Design review of an antibody Fv against a bacterial UPF0033 domain protein

The target was a bacterial UPF0033 domain-containing protein, possibly a single domain of it, with this sequence: MMSHFDVELDTSGLNCPLPVLKARKALAEMTAGQRLHLIVTDAGANKDIPAFSKMTGNPLIETNEQDGKLHFILEKGAV

The site combined a largely hydrophobic helical surface with neighboring loops. The starting Fv was: VH: QVQLVQSGAEVKKPGASVKVSCKAFGYTNELYLIHWVRQAPGQGLEWVGWIIEDFGFTNYAQKFQGRVTMTRDTSISTAYMELSRLRSDDTAVYYCARFDVSKYSFDIWGQGTMVTVSS VL: DIQMTQSPSSVSASVGDRVTIACRASESTSKFLNWYQQRPGKAPQLLIYAGSKLASGVPSRFSGSGSGTDFTLTINSLQPEDFATYYCQQNYKNTWTFGGGTKLEIK

In silico complex, binder last:
């Protein structure tokens, strides 16, 4: 169903801005080209994660919503 | 112990801008999460926005989109809120507050900065 | 956006009284509902977080309860320092909304 990923981070039950904070921490430990699968239940992530991707240069590869959960695939950029 | 100290009161004319500072003292946490909240005289509390100081990521209440800018200078542990195109109903005390991740709440507040907008 | 309705808007009470303040959200906020106390001329201070947990240094005469859309703050045996304005606040769906406040006045 979803694209390949290297790291999974489930932030279910956490509200904004915590999913962004945790995603940033996870991406900081990844190497360029690796992909993070971020799972979020707070609908505010639909605004936050695309804005975070654009600001930090970590491309947003895929978005999906299934069973009340938001799924994002972010690729670690060259920073 | 962490303390937030804000810049002094400001008197502005309509159409001007104001920039309020919020300096953190005694802070040892790598992650700085600052919210801005205002309170018009005799009124309740109104959320303006937040900034993650670490990398400057911001989120503003819809009411303030296009008029507010939140920035920081991490070298002096200071967050800023700038509000442009001021009008009389922007008259308020502006607070900065630290977001406590473990309690998911605002645990430390600055003393407030009164901004008065009058013609 | 989630609307927070706080009642009553004001209440007069005496030292030693029991007071209950209600906060209703327009949709479920889960357990991310906070209460703040604001004394005249002062910044707000955190009183209760996660619906029911007391912040550090808050006396046990304060309690919070509720879930979903309906929350209450209860003050047992009011003390002179409790005369202040109280705000509920939620932080759900990247919405940071305060109730309208309840002013607690000495009778």
């Amino acid at each position: 169903m979803m694209s390949h990923f290297d790291v999974e981070l489930d932030t279910s039950g956490l509200n904004c801005p915590l999913p962004v904070l945790k995603a940033r921490k996870a991406l900081a430990e990844m190497t360029a080209g690796q992909r993070l699968h971020l799972i979020v239940t707070d609908a505010g992530a639909n605004k936050d994660i695309p804005a975070f991707s654009k600001m930090t240069g970590n491309p947003l590869i895929e978005t999906n919503e299934q069973d009340g959960k938001l799924h994002f695939i972010l690729e670690k950029g060259a920073v | 112990q962490v303390q937030l100290v804000q810049s002094g009161a400001e008197v502005k004319k309509p159409g001007a801008s104001v920039k309020v500072s919020c300096k953190a003292f005694g802070y040892t946490n790598e992650l700085y999460l600052i919210h801005w909240v205002r309170q018009a005289p005799g009124q309740g509390l109104e959320w303006v926005g937040w900034i993650i100081e670490d990398f400057g990521f911001t989120n503003y209440a819809q009411k303030f989109q296009g008029r507010v800018t939140m920035t920081r200078d991490t070298s002096i542990s200071t967050a800023y809120m700038e509000l442009s195109r001021l009008r009389s109903d922007d008259t308020a005390v502006y607070y900065c507050a630290r977001f406590d991740v473990s309690k998911y709440s605002f645990d430390i507040w600055g003393q407030g900065t009164m901004v008065t907008v009058s013609s | 956006d989630i609307q927070m309705t706080q009642s009553p808007s004001s209440v007069s009470a005496s030292v030693g009284d029991r007071v209950t303040i209600a906060c209703r959200a327009s949709e479920s906020t889960s357990k991310f509902l906070n209460w703040y106390q604001q004394r005249p001329g002062k910044a707000p201070q955190l009183l209760i977080y996660a619906g029911s947990k007391l912040a550090s240094g808050v006396p046990s005469r304060f309690s919070g309860s509720g879930s979903g859309t309906d929350f209450t703050l209860t003050i047992n045996s009011l003390q002179p320092e409790d005369f202040a304005t109280y705000y509920c606040q939620q932080n759900y769906k990247n919405t940071w909304t305060f109730g309208g406040g309840t002013k607690l006045e000495i009778k």

Binder residues carry H: or L: for the heavy or light chain, target residues carry no prefix, and numbering is sequential along each chain. All structures and binding effects described here, however plausible, were computed and not measured.

At the start, CDR-H2 lay against the helical surface around Val20, Leu21, Phe52 and Met55. CDR-H3 met Asn15 and Leu18, while CDR-L3 reached Asn15, Cys16, Asp42 and Asp48. Each variant was compared with the parent sequence, meaning the best design up to that point.

Variant 1. H:Tyr104His/L:Lys93Arg changed a CDR-H3 tyrosine that lay against Asn15 and Leu18 and hydrogen-bonded to the Cys16 backbone, and a CDR-L3 lysine whose backbone bonded to Asp42. All told, the variant was predicted to bind more weakly and was dropped. L:Arg93 kept the backbone bond, but H:His104 contacted only Leu18, and H:Leu31 left Leu21. The shorter histidine probably could not reach the target loop as tyrosine had.

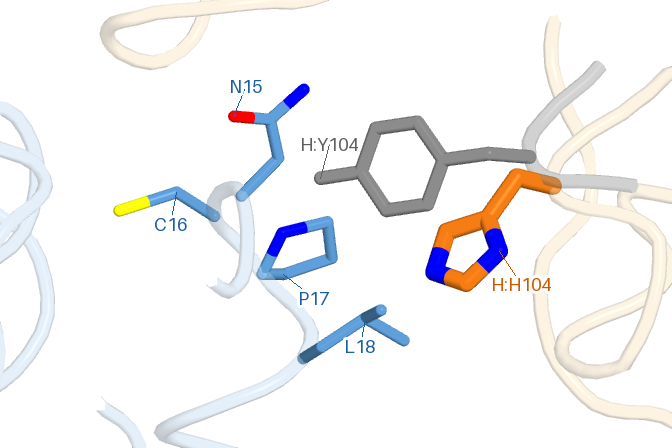
H:Tyr104His is shown beside Asn15, Cys16, Pro17 and Leu18, with the old side chain gray, the new one orange and target residues blue. The close-ups each come from a single predicted structure, whose polar contacts are dashed; the text goes by what most predictions agree on, which may be fewer bonds.

Variant 2. H:Phe57Trp/L:Asn91Ser enlarged a CDR-H2 ring seated among Val20, Asp48, Ala51, Phe52 and Met55, and shortened a CDR-L3 residue whose backbone bonded to Asn15. The predicted effect on binding was about neutral, and the parent sequence stayed. The Fv shifted: H:Trp57 lost Phe52, L:Ser91 only grazed Leu18, and H:Tyr104 let go of Asn15 and Cys16. New contacts, including H:Ile52 with Pro17 and H:Phe99 with Leu18, may have offset those losses.

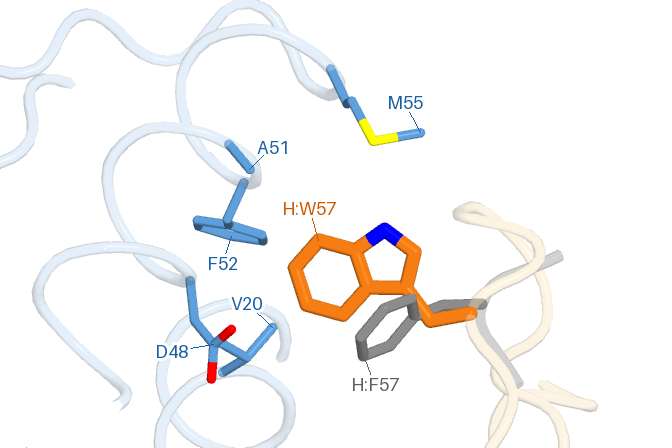
H:Phe57Trp is shown with Val20, Asp48, Ala51, Phe52 and Met55, the parent overlaid on the variant's pose.

Variant 3. H:Asp54Glu/H:Tyr104Thr lengthened the CDR-H2 acid paired with Arg24 and removed the ring that met Asn15, Cys16 and Leu18. Owing to these mutations, the modelled complex weakened, and neither was kept. H:Glu54 preserved the salt bridge, whereas H:Thr104 made no lasting contact. Despite some new packing elsewhere, H:Phe57 lost Val20 and Asp48, and L:Asn94 lost Cys16. The missing tyrosine seemed the likelier cause, though the two mutations were not separated.

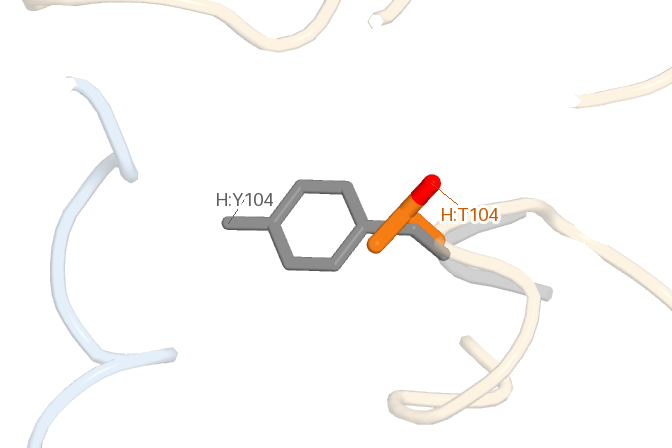
H:Tyr104Thr is shown with the parent overlaid on the variant's pose and no target residue near enough to draw.

Variant 4. H:Trp50Arg/L:Phe32Tyr replaced the CDR-H2 tryptophan resting on Pro17 and a CDR-L1 phenylalanine that brushed Asn15. Overall, the variant was predicted to bind far more weakly and was discarded. It could not be placed reliably on the target, so its contacts were unknown. Aromatic faces stack well against proline, and a flexible, charged arginine may have been a poor substitute, but the added light-chain hydroxyl could also have contributed.

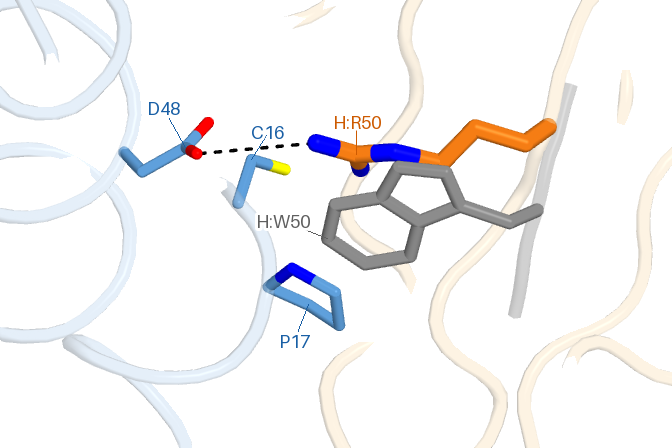
H:Trp50Arg is shown with Cys16, Pro17 and Asp48.

Variant 5. H:Ile52Asn/L:Tyr92Arg altered a CDR-H2 isoleucine in contact with Leu21 and a CDR-L3 tyrosine at the fringe of Asp42. The pair was evaluated for its effect on binding, and the computed call was strongly unfavorable, leaving the parent sequence in place. No dependable binding geometry emerged. Setting a polar amide against Leu21 plausibly spoiled a hydrophobic contact, although the arginine's share was unknown.

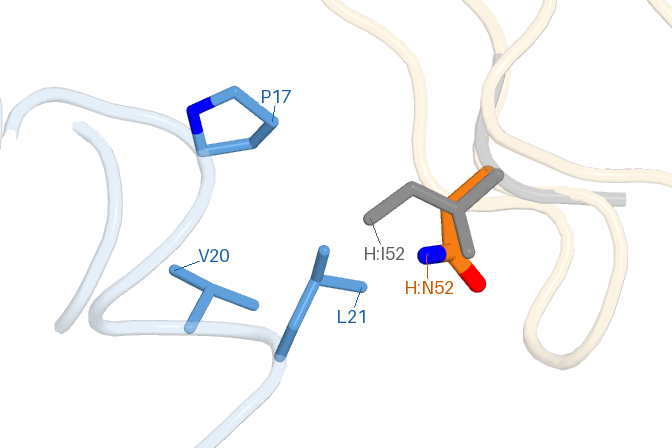
H:Ile52Asn is shown with Pro17, Val20 and Leu21, the variant overlaid on the parent's pose.

Variant 6. L:Lys53Arg exchanged one basic residue for another at a CDR-L2 position with no persistent target contact. With this mutation, the predicted complex held about as before, and the lysine was retained. The arginine did not engage the target either, so a conservative change outside the interface presumably had little to act on.

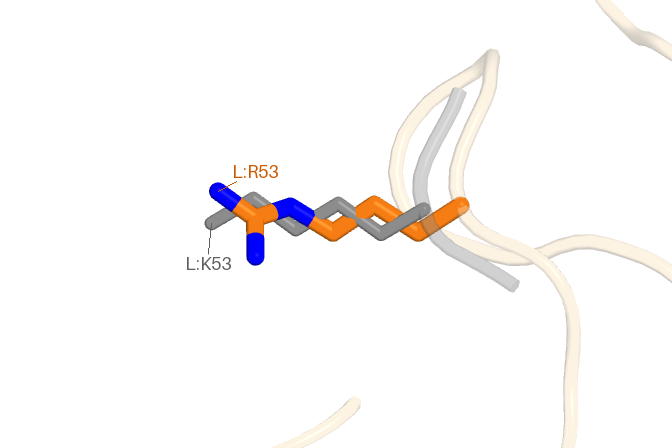
L:Lys53Arg is shown with no target residue close enough to draw.

Variant 7. H:Leu31Val/H:Phe55Asp shortened a CDR-H1 leucine touching Leu21 and replaced a CDR-H2 ring nestled against Arg24, Phe52, Met55 and Thr56. Taken together, the mutations gave far weaker predicted binding and were dropped. The variant's position on the target was too uncertain to read contacts from. Even with Arg24 nearby, a small carboxylate probably could not stand in for a ring on this mostly nonpolar patch, though the valine was not tested alone.

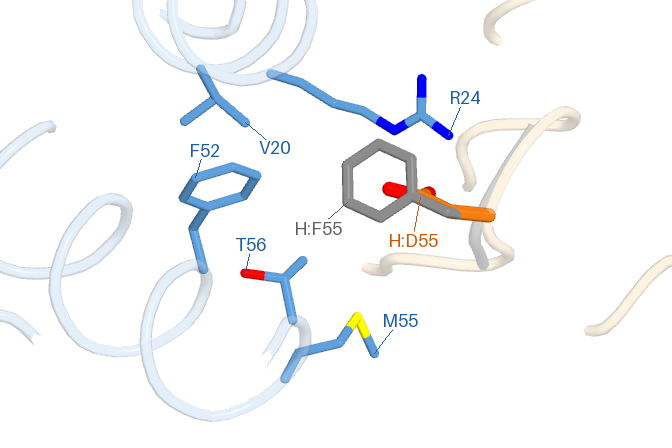
H:Phe55Asp is shown with Val20, Arg24, Phe52, Met55 and Thr56, the variant overlaid on the parent's pose.

Variant 8. H:Leu33Ile moved the side-chain branch of a CDR-H1 residue that had no stable contact with the target. The predicted effect on binding was favorable, and this variant became the parent sequence. H:Ile33 lightly touched Pro17 and Leu21, while H:Leu31 lost its contact with Leu21. The β-branched side chain may have fitted the edge of the hydrophobic surface better, but such faint contacts did not fully explain the gain.

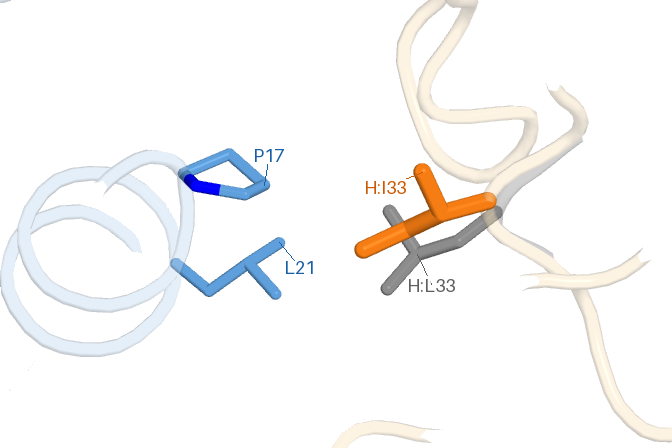
H:Leu33Ile is shown with Pro17 and Leu21.

Variant 9. H:Tyr104Ile replaced the tyrosine that, in the new parent sequence, lay against Asn15 and Leu18 and bonded to the Asn15 backbone. Owing to this mutation, the complex was predicted to weaken, so the tyrosine stayed. H:Ile104 merely grazed Leu18. Together with the histidine and threonine variants, this suggested that the position needed both a ring's reach and a hydroxyl able to meet the target backbone.

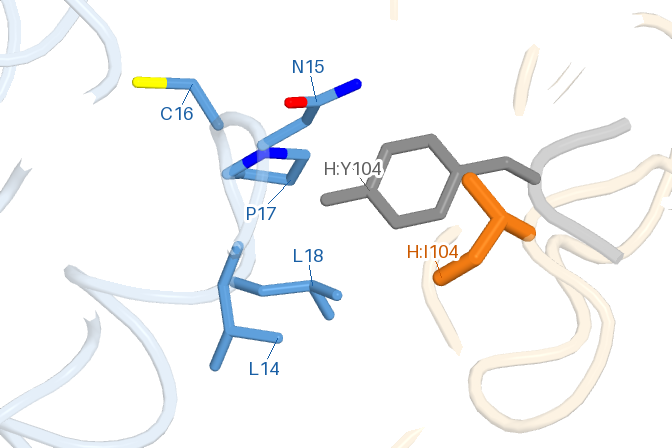
H:Tyr104Ile is shown with target residues Leu14 through Leu18.

Variant 10. L:Lys93Arg, now alone, changed the lysine that contacted Ala43 and bonded through its backbone to Asp42. All told, the variant was expected to bind much like the parent sequence and was not adopted. L:Arg93 kept Ala43 but lost the Asp42 bond, apparently at little cost. This pointed to H:Tyr104His as the likelier liability in variant 1.

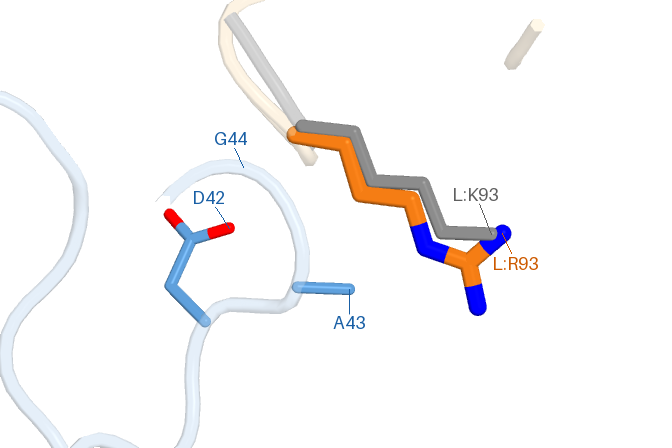
L:Lys93Arg is shown with Asp42, Ala43 and Gly44.

Variant 11. H:Asp54Glu/H:Phe57Trp enlarged both the partner of Arg24 and the ring among Val20, Asp48, Ala51, Phe52 and Met55. The computed call on binding was strongly unfavorable, and the pair was set aside. The salt bridge survived, but the Fv moved. H:Trp57 lacked the Phe52 contact, H:Phe55 left Arg24, H:Val101 left Leu18, and H:Asn59 lost its hydrogen bond to Asp48. Extra bulk in CDR-H2 may have forced a rearrangement that new contacts with Cys16, Pro17 and Lys22 could not repay.

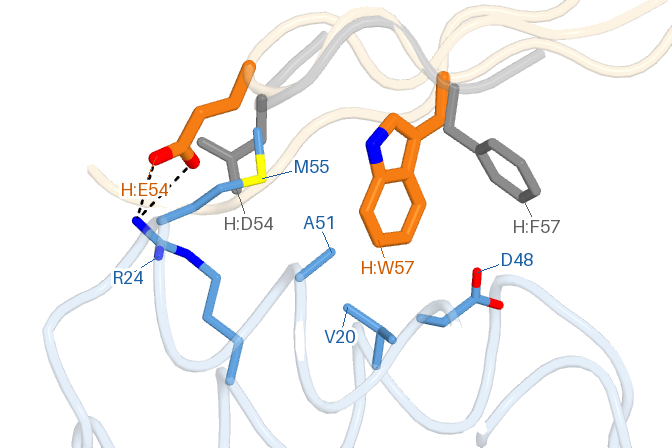
H:Asp54Glu/H:Phe57Trp is shown with Val20, Arg24, Asp48, Ala51 and Met55, the parent overlaid on the variant's pose.

Variant 12. H:Phe57Trp/L:Asn94Ser combined the same ring enlargement with shortening of a CDR-L3 asparagine that touched Cys16 and hydrogen-bonded to Asp48. With these mutations, the modelled complex weakened greatly, and the parent sequence stood. H:Trp57 lost Ala51 and Phe52, L:Ser94 kept only Cys16, and L:Lys93 released Asp42 and Ala43. Asp48 lost its bonds to both H:Asn59 and light-chain position 94, which was probably costly for a carboxylate within an interface.

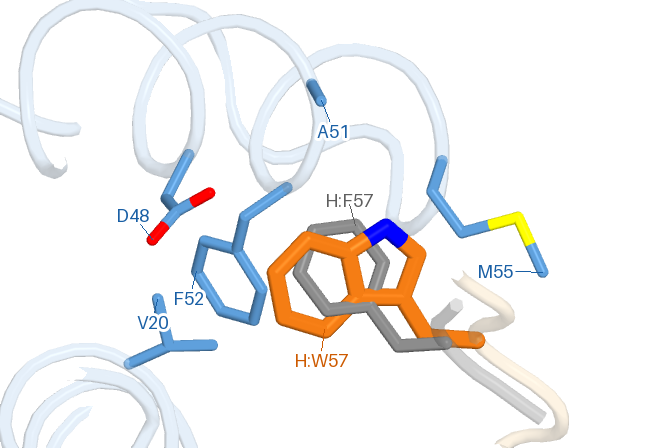
H:Phe57Trp is shown with Val20, Asp48, Ala51, Phe52 and Met55.

Variant 13. L:Asn94Lys put a positive charge in place of the amide that met Cys16 and Asp48. On balance, the variant was predicted to bind far more weakly and was rejected. L:Lys94 formed no salt bridge with Asp48 and lost Cys16. Its backbone bonded to Asp42 instead, while L:Lys93 lost Asp42 and Ala43. Asp48 appeared to need a short, well-placed hydrogen-bond donor more than an opposite charge on a long side chain.

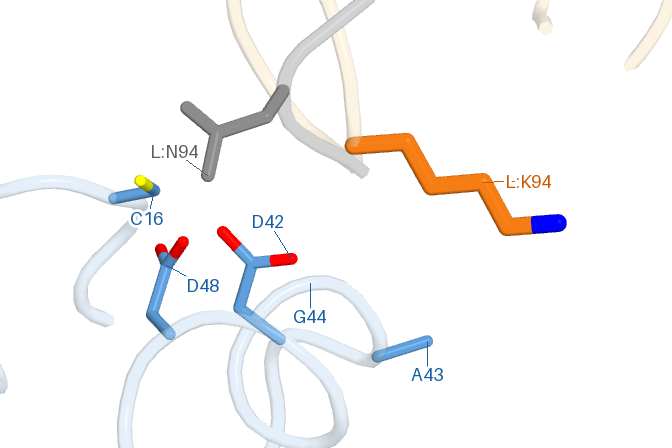
L:Asn94Lys is shown with Cys16, Asp42, Ala43, Gly44 and Asp48.

Variant 14. L:Tyr92Lys/L:Lys93Gln changed a tyrosine that by now had no consistent target contact and the adjacent lysine that met Asp42 and Ala43. The pair was evaluated for binding, and the prediction was favorable, making this the parent sequence. L:Gln93 kept both contacts, L:Lys92 brushed Asn15 and Asp42, and L:Ser30 gained a hydrogen bond to Asn15. That bond, or a positive charge repositioned near Asp42, may have helped, but neither mutation could be credited alone.

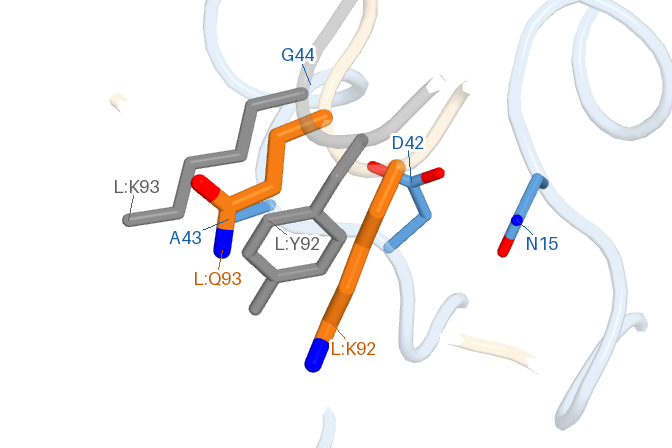
L:Tyr92Lys/L:Lys93Gln is shown with Asn15, Asp42, Ala43 and Gly44.

Variant 15. H:Phe57Trp, by itself, enlarged the ring that contacted Val20, Asp48, Ala51, Phe52 and Met55. Owing to this mutation, the predicted complex weakened sharply, and phenylalanine was kept. Tryptophan still touched the same residues, yet H:Asn59 and L:Asn94 both lost their bonds to Asp48. The larger ring probably disturbed this polar network. Consistent with that, the H:Asn59 bond also broke in variants 11 and 12 but survived in the shifted, neutral variant 2.

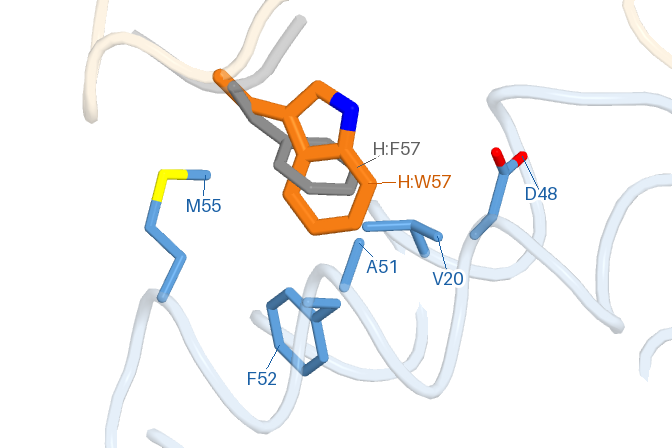
H:Phe57Trp is shown among Val20, Asp48, Ala51, Phe52 and Met55.

Variant 16. H:Phe55Tyr added a hydroxyl to the ring lying against Arg24, Phe52, Met55 and Thr56. All told, the variant was predicted to bind far more weakly and was not kept. H:Tyr55 lost Met55 while retaining the other contacts, a small change for so large an effect. As with aspartate in variant 7, the patch may have been intolerant of a polar group.

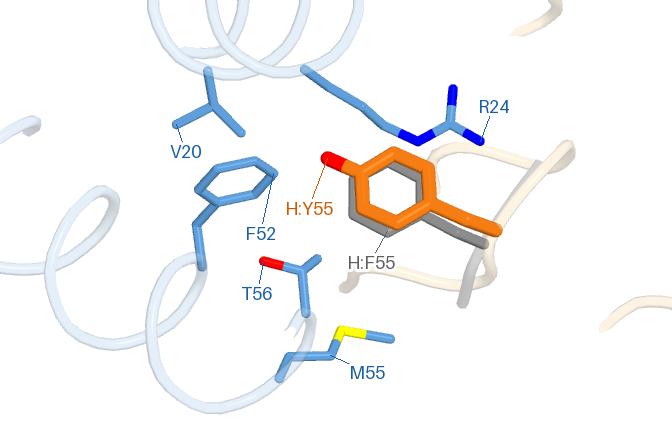
H:Phe55Tyr is shown with Val20, Arg24, Phe52, Met55 and Thr56.

The best design was variant 14, carrying H:Leu33Ile/L:Tyr92Lys/L:Lys93Gln. It was predicted to bind far better than the starting Fv, and its interface was modelled with confidence. Its sequence was: VH: QVQLVQSGAEVKKPGASVKVSCKAFGYTNELYIIHWVRQAPGQGLEWVGWIIEDFGFTNYAQKFQGRVTMTRDTSISTAYMELSRLRSDDTAVYYCARFDVSKYSFDIWGQGTMVTVSS VL: DIQMTQSPSSVSASVGDRVTIACRASESTSKFLNWYQQRPGKAPQLLIYAGSKLASGVPSRFSGSGSGTDFTLTINSLQPEDFATYYCQQNKQNTWTFGGGTKLEIK

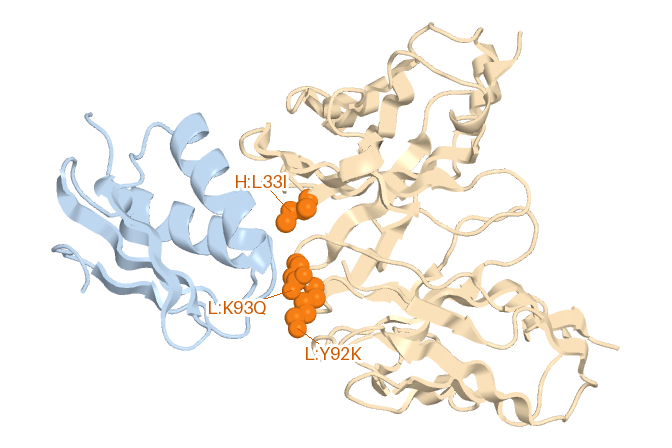
The final complex is shown with the target pale blue, the binder pale orange and the side chains that differ from the start as orange spheres.

The predictions favored a hydrophobic CDR-H2 against the target's helices, with phenylalanine at both H:Phe55 and H:Phe57 covering Phe52 and Met55. They also supported keeping H:Trp50 on Pro17 and H:Ile52 on Leu21, although that evidence came from paired mutations. Around this core, they favored short amides at H:Asn59 and L:Asn94 to bond with Asp48, and H:Tyr104 to span Leu18 and the backbone of Asn15 and Cys16. H:Asp54 supplied an acid for Arg24, and glutamate there was never tested alone.

The predicted gains came at the rim, from a β-branched H:Ile33 near Pro17 and Leu21 and from L:Lys92 together with L:Gln93 near Asn15 and Asp42. Lysine-to-arginine swaps offered no evident benefit. The predictions argued against polar groups in the hydrophobic core, smaller residues in place of H:Tyr104, tryptophan in place of H:Phe57, and changes that deprived Asp48 of its hydrogen bonds.